A tyrosine on a helix, surrounded by leucines, isoleucines and alanines, marks this site on the target, a DUF4926 domain-containing protein from Sphingobacteriia. The binder is a nanobody, numbered sequentially along its chain.

Target: MDELVDKVVMVHPNLTQDPANRQGQTGSITNVVHENDEVFVRFDDNNIGLYSSDALFLLKPASLILESLRSAIYGIDYLDSKDIVGILDVYALQASGQIKEALKLAIRNETVRIASIVFVDDWIDRGYTDEQDRGQSPNIGR

Starting binder: EVQLVESGGGLVQAGGSLRLSCVASGITFDWYFMAWYRQPPGNERDWVATIFDDDFPYADSVKGRFTVSRDNAKNTLYLQMNSLEPEDTATYYCWDYSRRIWGQGTLVTVSS

A model of the two together, with the target as the first chain:
């Protein structure tokens, strides 16, 4: 089973060609055909959309969002209070299992977006896991 | 049911100090992911500081003057406020990120 199945994603808000007209909407991955770069997404109305992996994004693993938060707090990056609060709120929603809400919040602020989300094709290329210590060896990408 | 109750507010002169407390009831609490907010009269709530495990981010307006801390044995979160300014006048609230609940608030008034 592909590790991307059941992950919550958002269709890129600015996607120019989407026959399902789902820009900015969230859904769950039901299947991935890596050979064709085809990602199938089920939305709340149970309709299925088909996307390339670069048309979808999802939350970074919690550990990487945490690294971004600590960099914002302690690093030389110049972030104001609203950026820090935005990243904190996304992290909290993710930790409580409110993934759709976290994604919708993350896209409202460019800094929060950069800190907290990644495209599905980048997820595949980097070989992320849901959590570092939840144990199961990830099925890296392909 | 978990409830958060703030206390320690009051009237203080500029340059003074106060320590606010936020006490949880109903369960054992570990204060892993909490914040202080404040609402100045006639304004929206503003973020003040967060406790996130061992990280303690502060709003720029309070850095160096305010310190958050916790005491898990007493189920209590603290906000130590030093070098108070009239601009710090507000109702102070604690916020639990995980349960998404607010406390009732405690009023701090800083006079000139």
């Amino acid at each position: 089973m592909d590790e991307l199945v059941d992950k919550v994603v958002m269709v890129h808000p600015n996607l120019t060609q989407d026959p399902a007209n789902r820009q900015g909407q969230t859904g769950s991955i039901t299947n991935v055909v890596h050979e064709n770069d085809e990602v199938f997404v089920r939305f709340d109305d149970n309709n299925i959309g088909l996307y390339s992996s670069d048309a979808l994004f999802l939350l970074k693993p919690a550990s990487l969002i945490l690294e971004s938060l600590r960099s914002a707090i302690y690093g030389i990056d110049y972030l104001d209070s609203k950026d820090i609060v935005g990243i904190l709120d996304v992290y909290a929603l993710q930790a409580s299992g409110q993934i759709k809400e976290a994604l919708k919040l993350a896209i409202r602020n460019e800094t929060v977006r950069i800190a907290s989300i990644v495209f599905v094709d980048d997820w595949i290329d980097r070989g992320y896991t849901d959590e570092q210590d939840r144990g199961q060896s990830p099925n890296i990408g392909r | 049911e978990v409830q958060l109750v703030e206390s320690g507010g009051g009237l203080v002169q500029a340059g003074g100090s106060l320590r606010l407390s936020c006490v949880a009831s109903g369960i054992t609490f570990d204060w892993y992911f909490m914040a202080w907010y404040r609402q100045p009269p006639g304004n929206e709530r503003d973020w003040v500081a967060t406790i996130f495990d061992d990280d303690f981010p502060y709003a720029d307006s309070v850095k160096g003057r305010f310190t958050v801390s916790r005491d898990n044995a007493k189920n209590t979160l603290y906000l130590q406020m030093n070098s108070l300014e009239p601009e710090d006048t507000a109702t102070y609230y604690c916020w639990d990120y995980s349960r998404r609940i607010w406390g009732q608030g405690t009023l701090v008034t800083v006079s000139s």

That tyrosine, target Tyr91, initially meets binder Phe33 in CDR1 and Phe52 in CDR2. Each step mutates the reference, the best design so far. All structures and outcomes here come from computational prediction, with no assay behind them.

## Step 1: Asp55 and Tyr97

The binder takes asparagine in place of Asp55, which salt-bridges target Arg70 and hydrogen-bonds to Tyr74, and proline in place of Tyr97, which touches target Ala92. The reference is predicted to remain the better binder. No reliable pose emerges, and either mutation could be responsible.

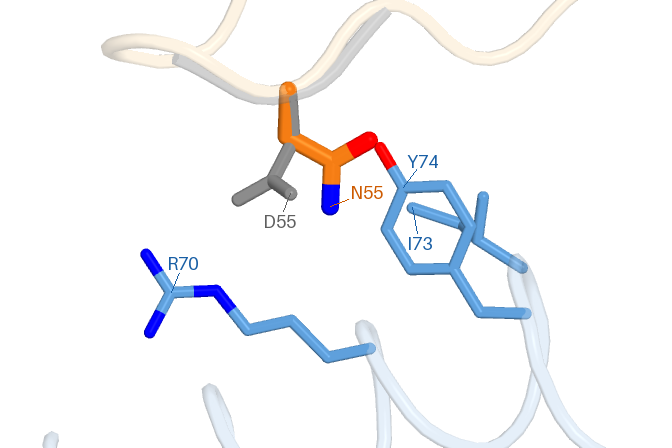
Asparagine (orange) in place of Asp55 (gray), overlaid on the earlier pose by target Arg70 and Tyr74 (blue). These views use one predicted model apiece and draw its polar contacts as dashes; the discussion ignores those that don't recur across predictions.

## Step 2: Phe33

Valine goes in place of Phe33, which contacts target Leu88, Tyr91 and Ala92. Predicted affinity improves, and this becomes the reference. Valine touches target Leu66 and Tyr91 in a shifted pose, where binder Phe52 gains target Arg70 and binder Tyr97 gains target Tyr91. The smaller side chain probably lets its neighbours settle closer.

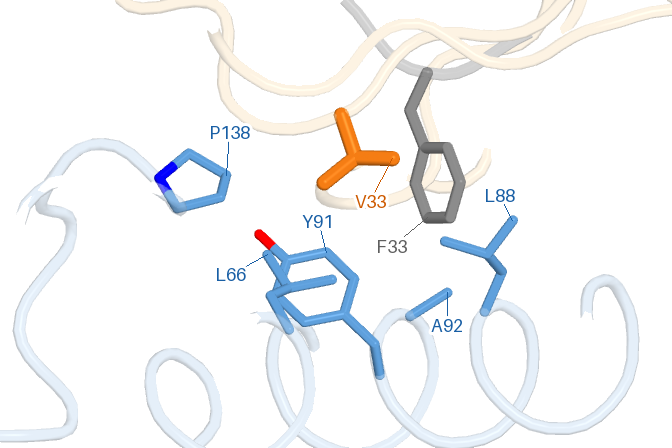
Valine in place of Phe33, near target Leu66, Leu88 and Tyr91.

## Step 3: Phe52 and Tyr97

Next come tyrosine in place of Phe52, which touches target Leu69, Arg70 and Ile73, and methionine in place of Tyr97, which covers target Leu88, Tyr91 and Ala92. Relative to the reference, the modelled association weakens greatly. Without a dependable pose, contacts cannot explain why.

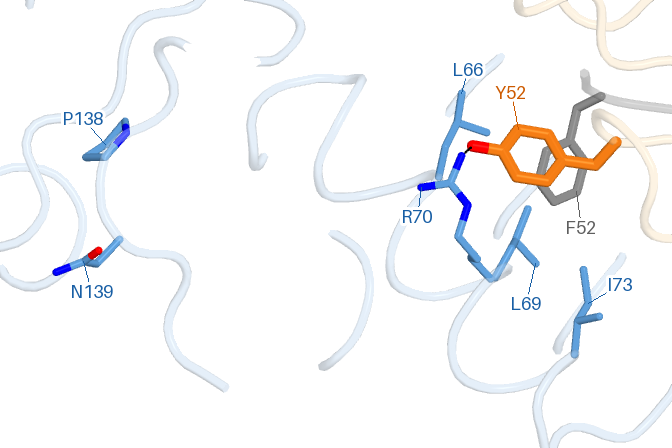
Tyrosine in place of Phe52, near target Leu69, Arg70 and Ile73.

## Step 4: Ser98

Binder Ser98 hydrogen-bonds to target Tyr91. Carrying arginine in its place, the binder is expected to attach far less firmly. The pose is uncertain; perhaps the broad guanidinium group fits poorly here.

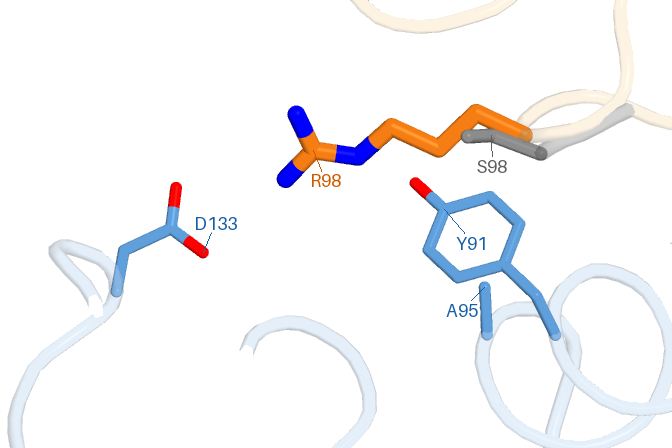
Arginine in place of Ser98, near target Tyr91 and Ala95.

## Step 5: Tyr97

Binder Tyr97 rests on target Leu88, Tyr91 and Ala92. With alanine in its place, binding is predicted to weaken. No trustworthy pose results, but a methyl group presumably cannot cover what the ring does.

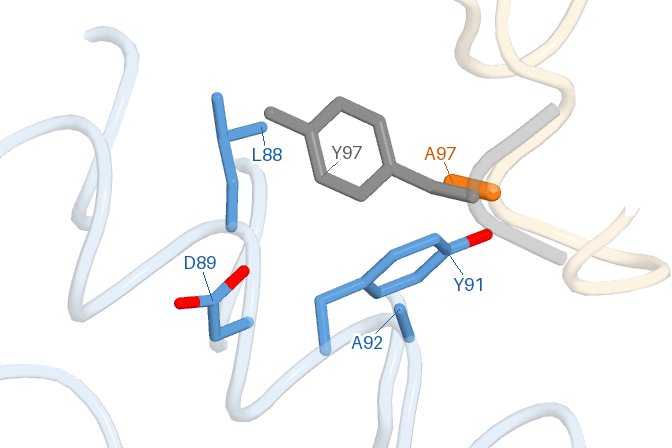
Alanine in place of Tyr97, near target Leu88, Tyr91 and Ala92.

## Step 6: Phe52

Leucine goes in place of Phe52, which meets target Leu69, Arg70 and Ile73. Binding is expected to stay level, and the reference stands. Leucine touches target Leu66, Leu69 and Arg70, suggesting that this patch does not require a ring.

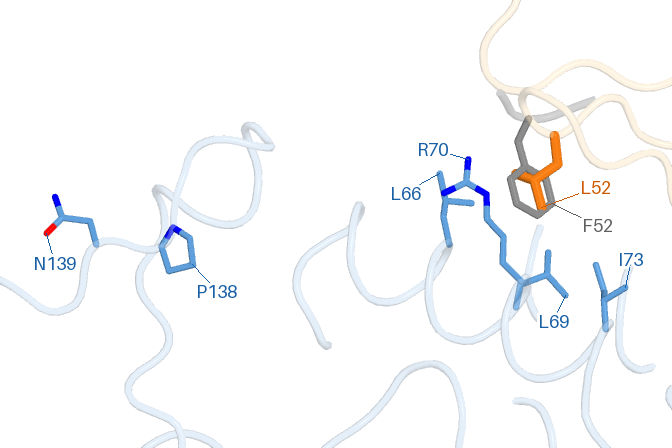
Leucine in place of Phe52, near target Leu66, Leu69 and Arg70.

## Step 7: Arg100

In CDR3, phenylalanine goes in place of Arg100, which only grazes target Ala92, Leu93, Ser96 and Gln98. The variant is predicted to outperform the reference and replaces it. The ring lies against target Ala92, Leu93 and Ser96, a largely nonpolar patch that probably suits it better than a charge.

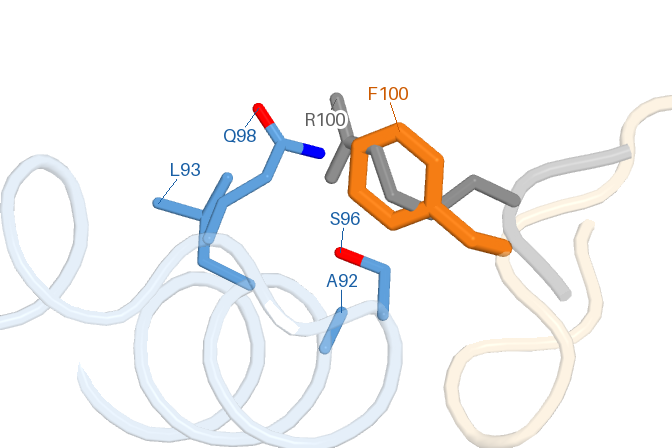
Phenylalanine in place of Arg100, near target Ala92, Leu93 and Ser96.

## Step 8: Tyr97 and Phe100

This step puts phenylalanine in place of Tyr97, over target Leu88, Tyr91 and Ala92, and valine in place of Phe100, over target Ala92, Leu93 and Ser96. Predicted affinity is compromised. Phe97 keeps the same partners, while Val100 trades target Leu93 for Ala95. Either the lost hydroxyl or the lost ring could matter.

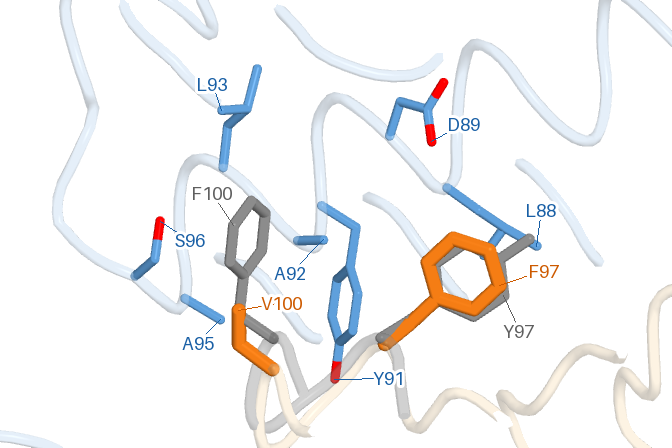
Phenylalanine in place of Tyr97 and valine in place of Phe100, near target Tyr91, Ala92 and Leu93.

## Step 9: Asp30 and Asp53

Lysine goes in place of Asp30, which has no stable contact, and tyrosine in place of Asp53, which salt-bridges target Arg70. The modelled association weakens sharply, leaving no reliable pose. Removing negative charge near that arginine may contribute.

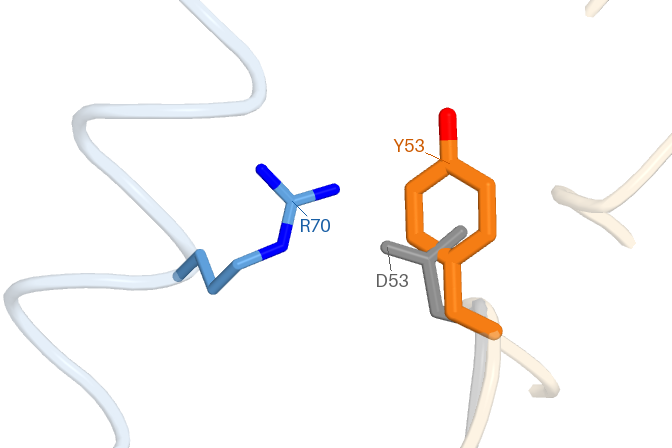
Tyrosine in place of Asp53, overlaid on the earlier pose by target Arg70.

## Step 10: Asp30 and Phe52

Threonine goes in place of the noncontacting Asp30, and tryptophan in place of Phe52, now against target Leu66, Leu69, Arg70 and Ile73. The binder is predicted to attach less firmly. Tryptophan misses target Ile73 and may fit awkwardly, though neither mutation is isolated.

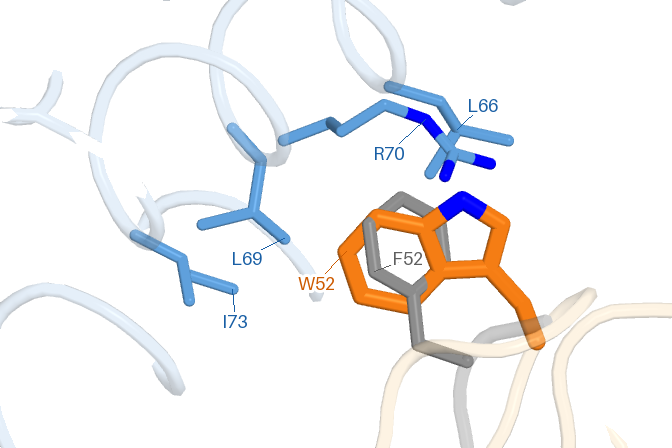
Tryptophan in place of Phe52, near target Leu66, Leu69 and Ile73.

## Step 11: Phe52

If isoleucine is introduced in place of Phe52, on that same patch, predicted binding weakens. It keeps target Leu69 and Arg70 but loses Leu66 and Ile73, so its reach seems inadequate in this background.

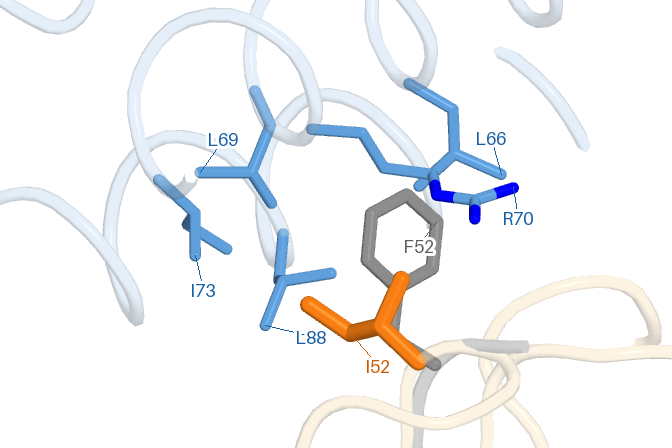
Isoleucine in place of Phe52, near target Leu66, Leu69 and Ile73.

## Step 12: Thr28 and Ser98

Glutamate goes in place of Thr28, which lacks a lasting contact, and arginine in place of Ser98, the hydrogen-bond partner of target Tyr91. Binding is expected to fall far below the reference. The pose is unresolved, but step 4 suggests that arginine suffices to explain the loss.

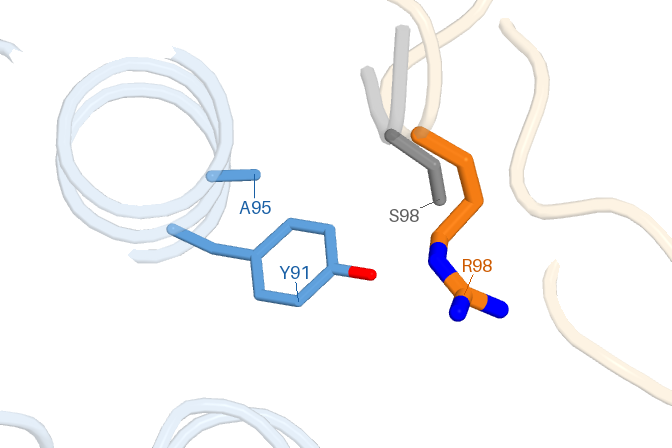
Arginine in place of Ser98, overlaid on the earlier pose by target Tyr91 and Ala95.

## Step 13: Asp30 and Phe100

Lysine in place of the noncontacting Asp30 accompanies leucine in place of Phe100, which covers target Ala92, Leu93 and Ser96. The reference is predicted to be much the better binder. Leucine misses target Leu93, and binder Phe52 loses target Leu66. Reduced packing, the reversed charge or both may be responsible.

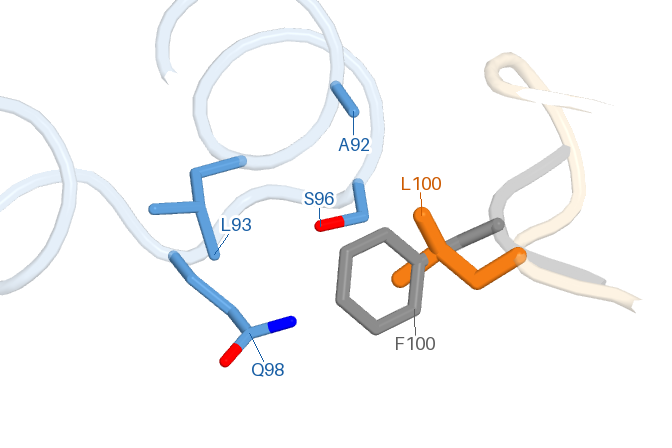
Leucine in place of Phe100, near target Ala92, Leu93 and Ser96.

## Step 14: Ser98

Lysine goes in place of Ser98, which hydrogen-bonds to target Tyr91. Predicted affinity is conserved, and the reference stays. Lysine leans on that tyrosine instead, and the pose shifts, with gains and losses elsewhere that apparently cancel. Positive charge alone therefore seems not to explain arginine's result.

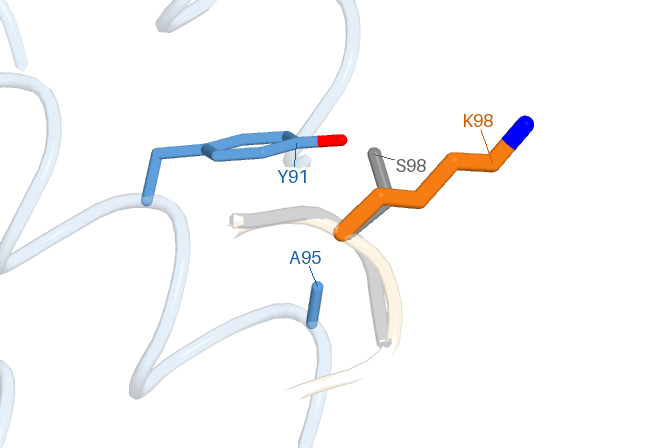
Lysine in place of Ser98, near target Tyr91 and Ala95.

## Step 15: Pro57 and Ser98

The binder takes isoleucine in place of Pro57, which touches target Ile84, and asparagine in place of Ser98, hydrogen-bonded to target Tyr91. The modelled association strengthens, and both mutations are kept. Isoleucine adds target Ile73, while asparagine preserves the hydrogen bond and also presses against the tyrosine. Either gain could help.

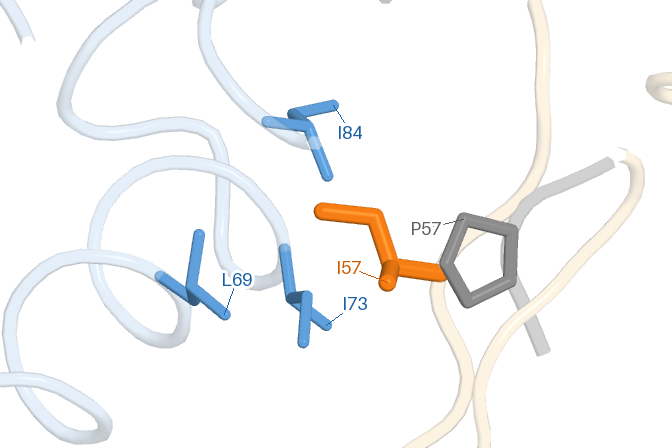
Isoleucine in place of Pro57, near target Ile73 and Ile84.

## Step 16: Phe29

Binder Phe29 makes no persistent contact. Carrying alanine in its place, the binder is expected to attach about as firmly, and the reference is unchanged. Alanine has no steady partner either, which probably explains the indifference.

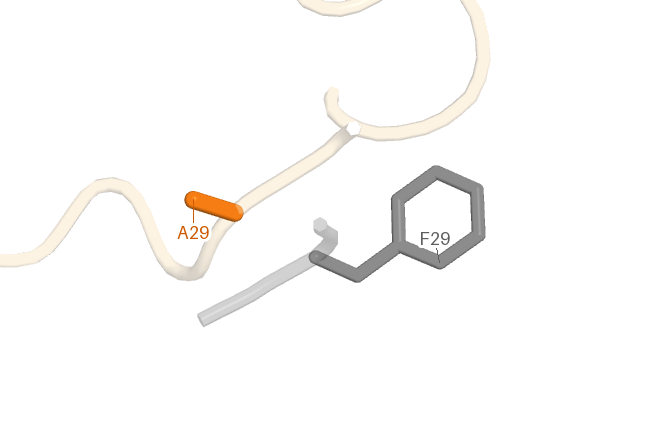
Alanine in place of Phe29, with the old binder overlaid on the new pose and no target residue nearby.

## Step 17: Asp55 and Ile57

Tryptophan goes in place of Asp55, which engages target Arg70, Ile73 and Tyr74, and phenylalanine in place of Ile57, against target Ile73 and Ile84. Predicted binding stays about the same, so neither is kept. The rings touch the same partners in a shifted pose, their larger surfaces perhaps offsetting the lost salt bridge and hydrogen bond.

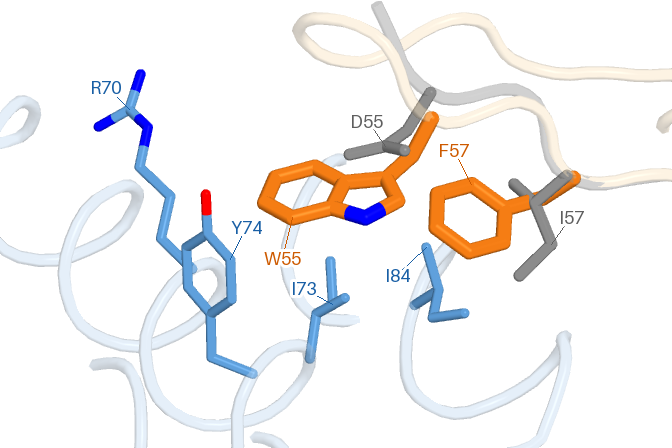
Tryptophan in place of Asp55 and phenylalanine in place of Ile57, with the old binder overlaid on the new pose by target Arg70, Ile73 and Ile84.

## Step 18: Trp31 and Phe52

Leucine goes in place of Trp31, which has no stable contact, and isoleucine in place of Phe52, against target Leu66, Leu69, Arg70 and Ile73. Binding is expected to increase, and both enter the reference. Isoleucine touches only target Leu66, and binder Asp53 loses its salt bridge, so contacts do not explain the gain. Given step 11, isoleucine's effect may depend on Leu31 or the step 15 mutations.

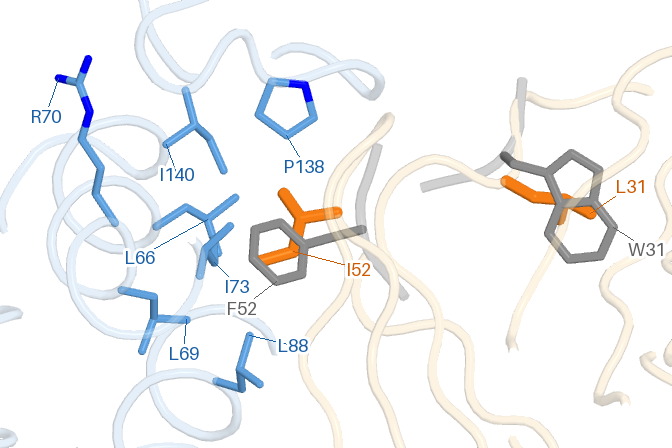
Isoleucine in place of Phe52 and leucine in place of Trp31, with target Leu66, Leu69 and Arg70.

## What the target wants

The best design carries Leu31, Val33, Ile52, Ile57, Asn98 and Phe100, and is predicted to bind far better than the start.

Final binder: EVQLVESGGGLVQAGGSLRLSCVASGITFDLYVMAWYRQPPGNERDWVATIIDDDFIYADSVKGRFTVSRDNAKNTLYLQMNSLEPEDTATYYCWDYNRFIWGQGTLVTVSS

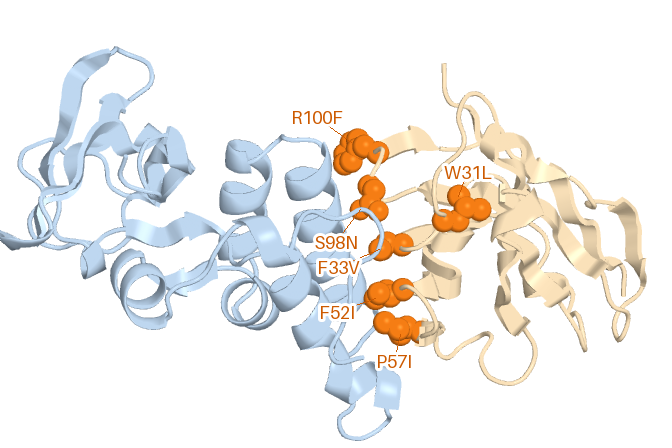
The final complex, with the target pale blue, the binder pale orange and mutated side chains as orange spheres.

The predictions favor nonpolar coverage of the target's helices. In CDR3, that means rings at binder positions 97 and 100: tyrosine over target Leu88, Tyr91 and Ala92, and phenylalanine over target Ala92, Leu93 and Ser96. Beside target Tyr91, they favor a compact valine at binder position 33 and accommodate a hydrogen-bonding asparagine at 98.

Hydrophobic side chains at binder positions 52 and 57 cover target Leu66, Leu69, Ile73 and Ile84, with the preferred shape at 52 depending on context. Binder framework residues Trp47 and Thr50, never varied, complete the interface from target Ser81 to Leu88.

The predictions disfavor arginine at binder position 98 and alanine at 97. Lysine at 30, tyrosine at 53 and smaller side chains at 100 are also suspect, although each appears only alongside another mutation.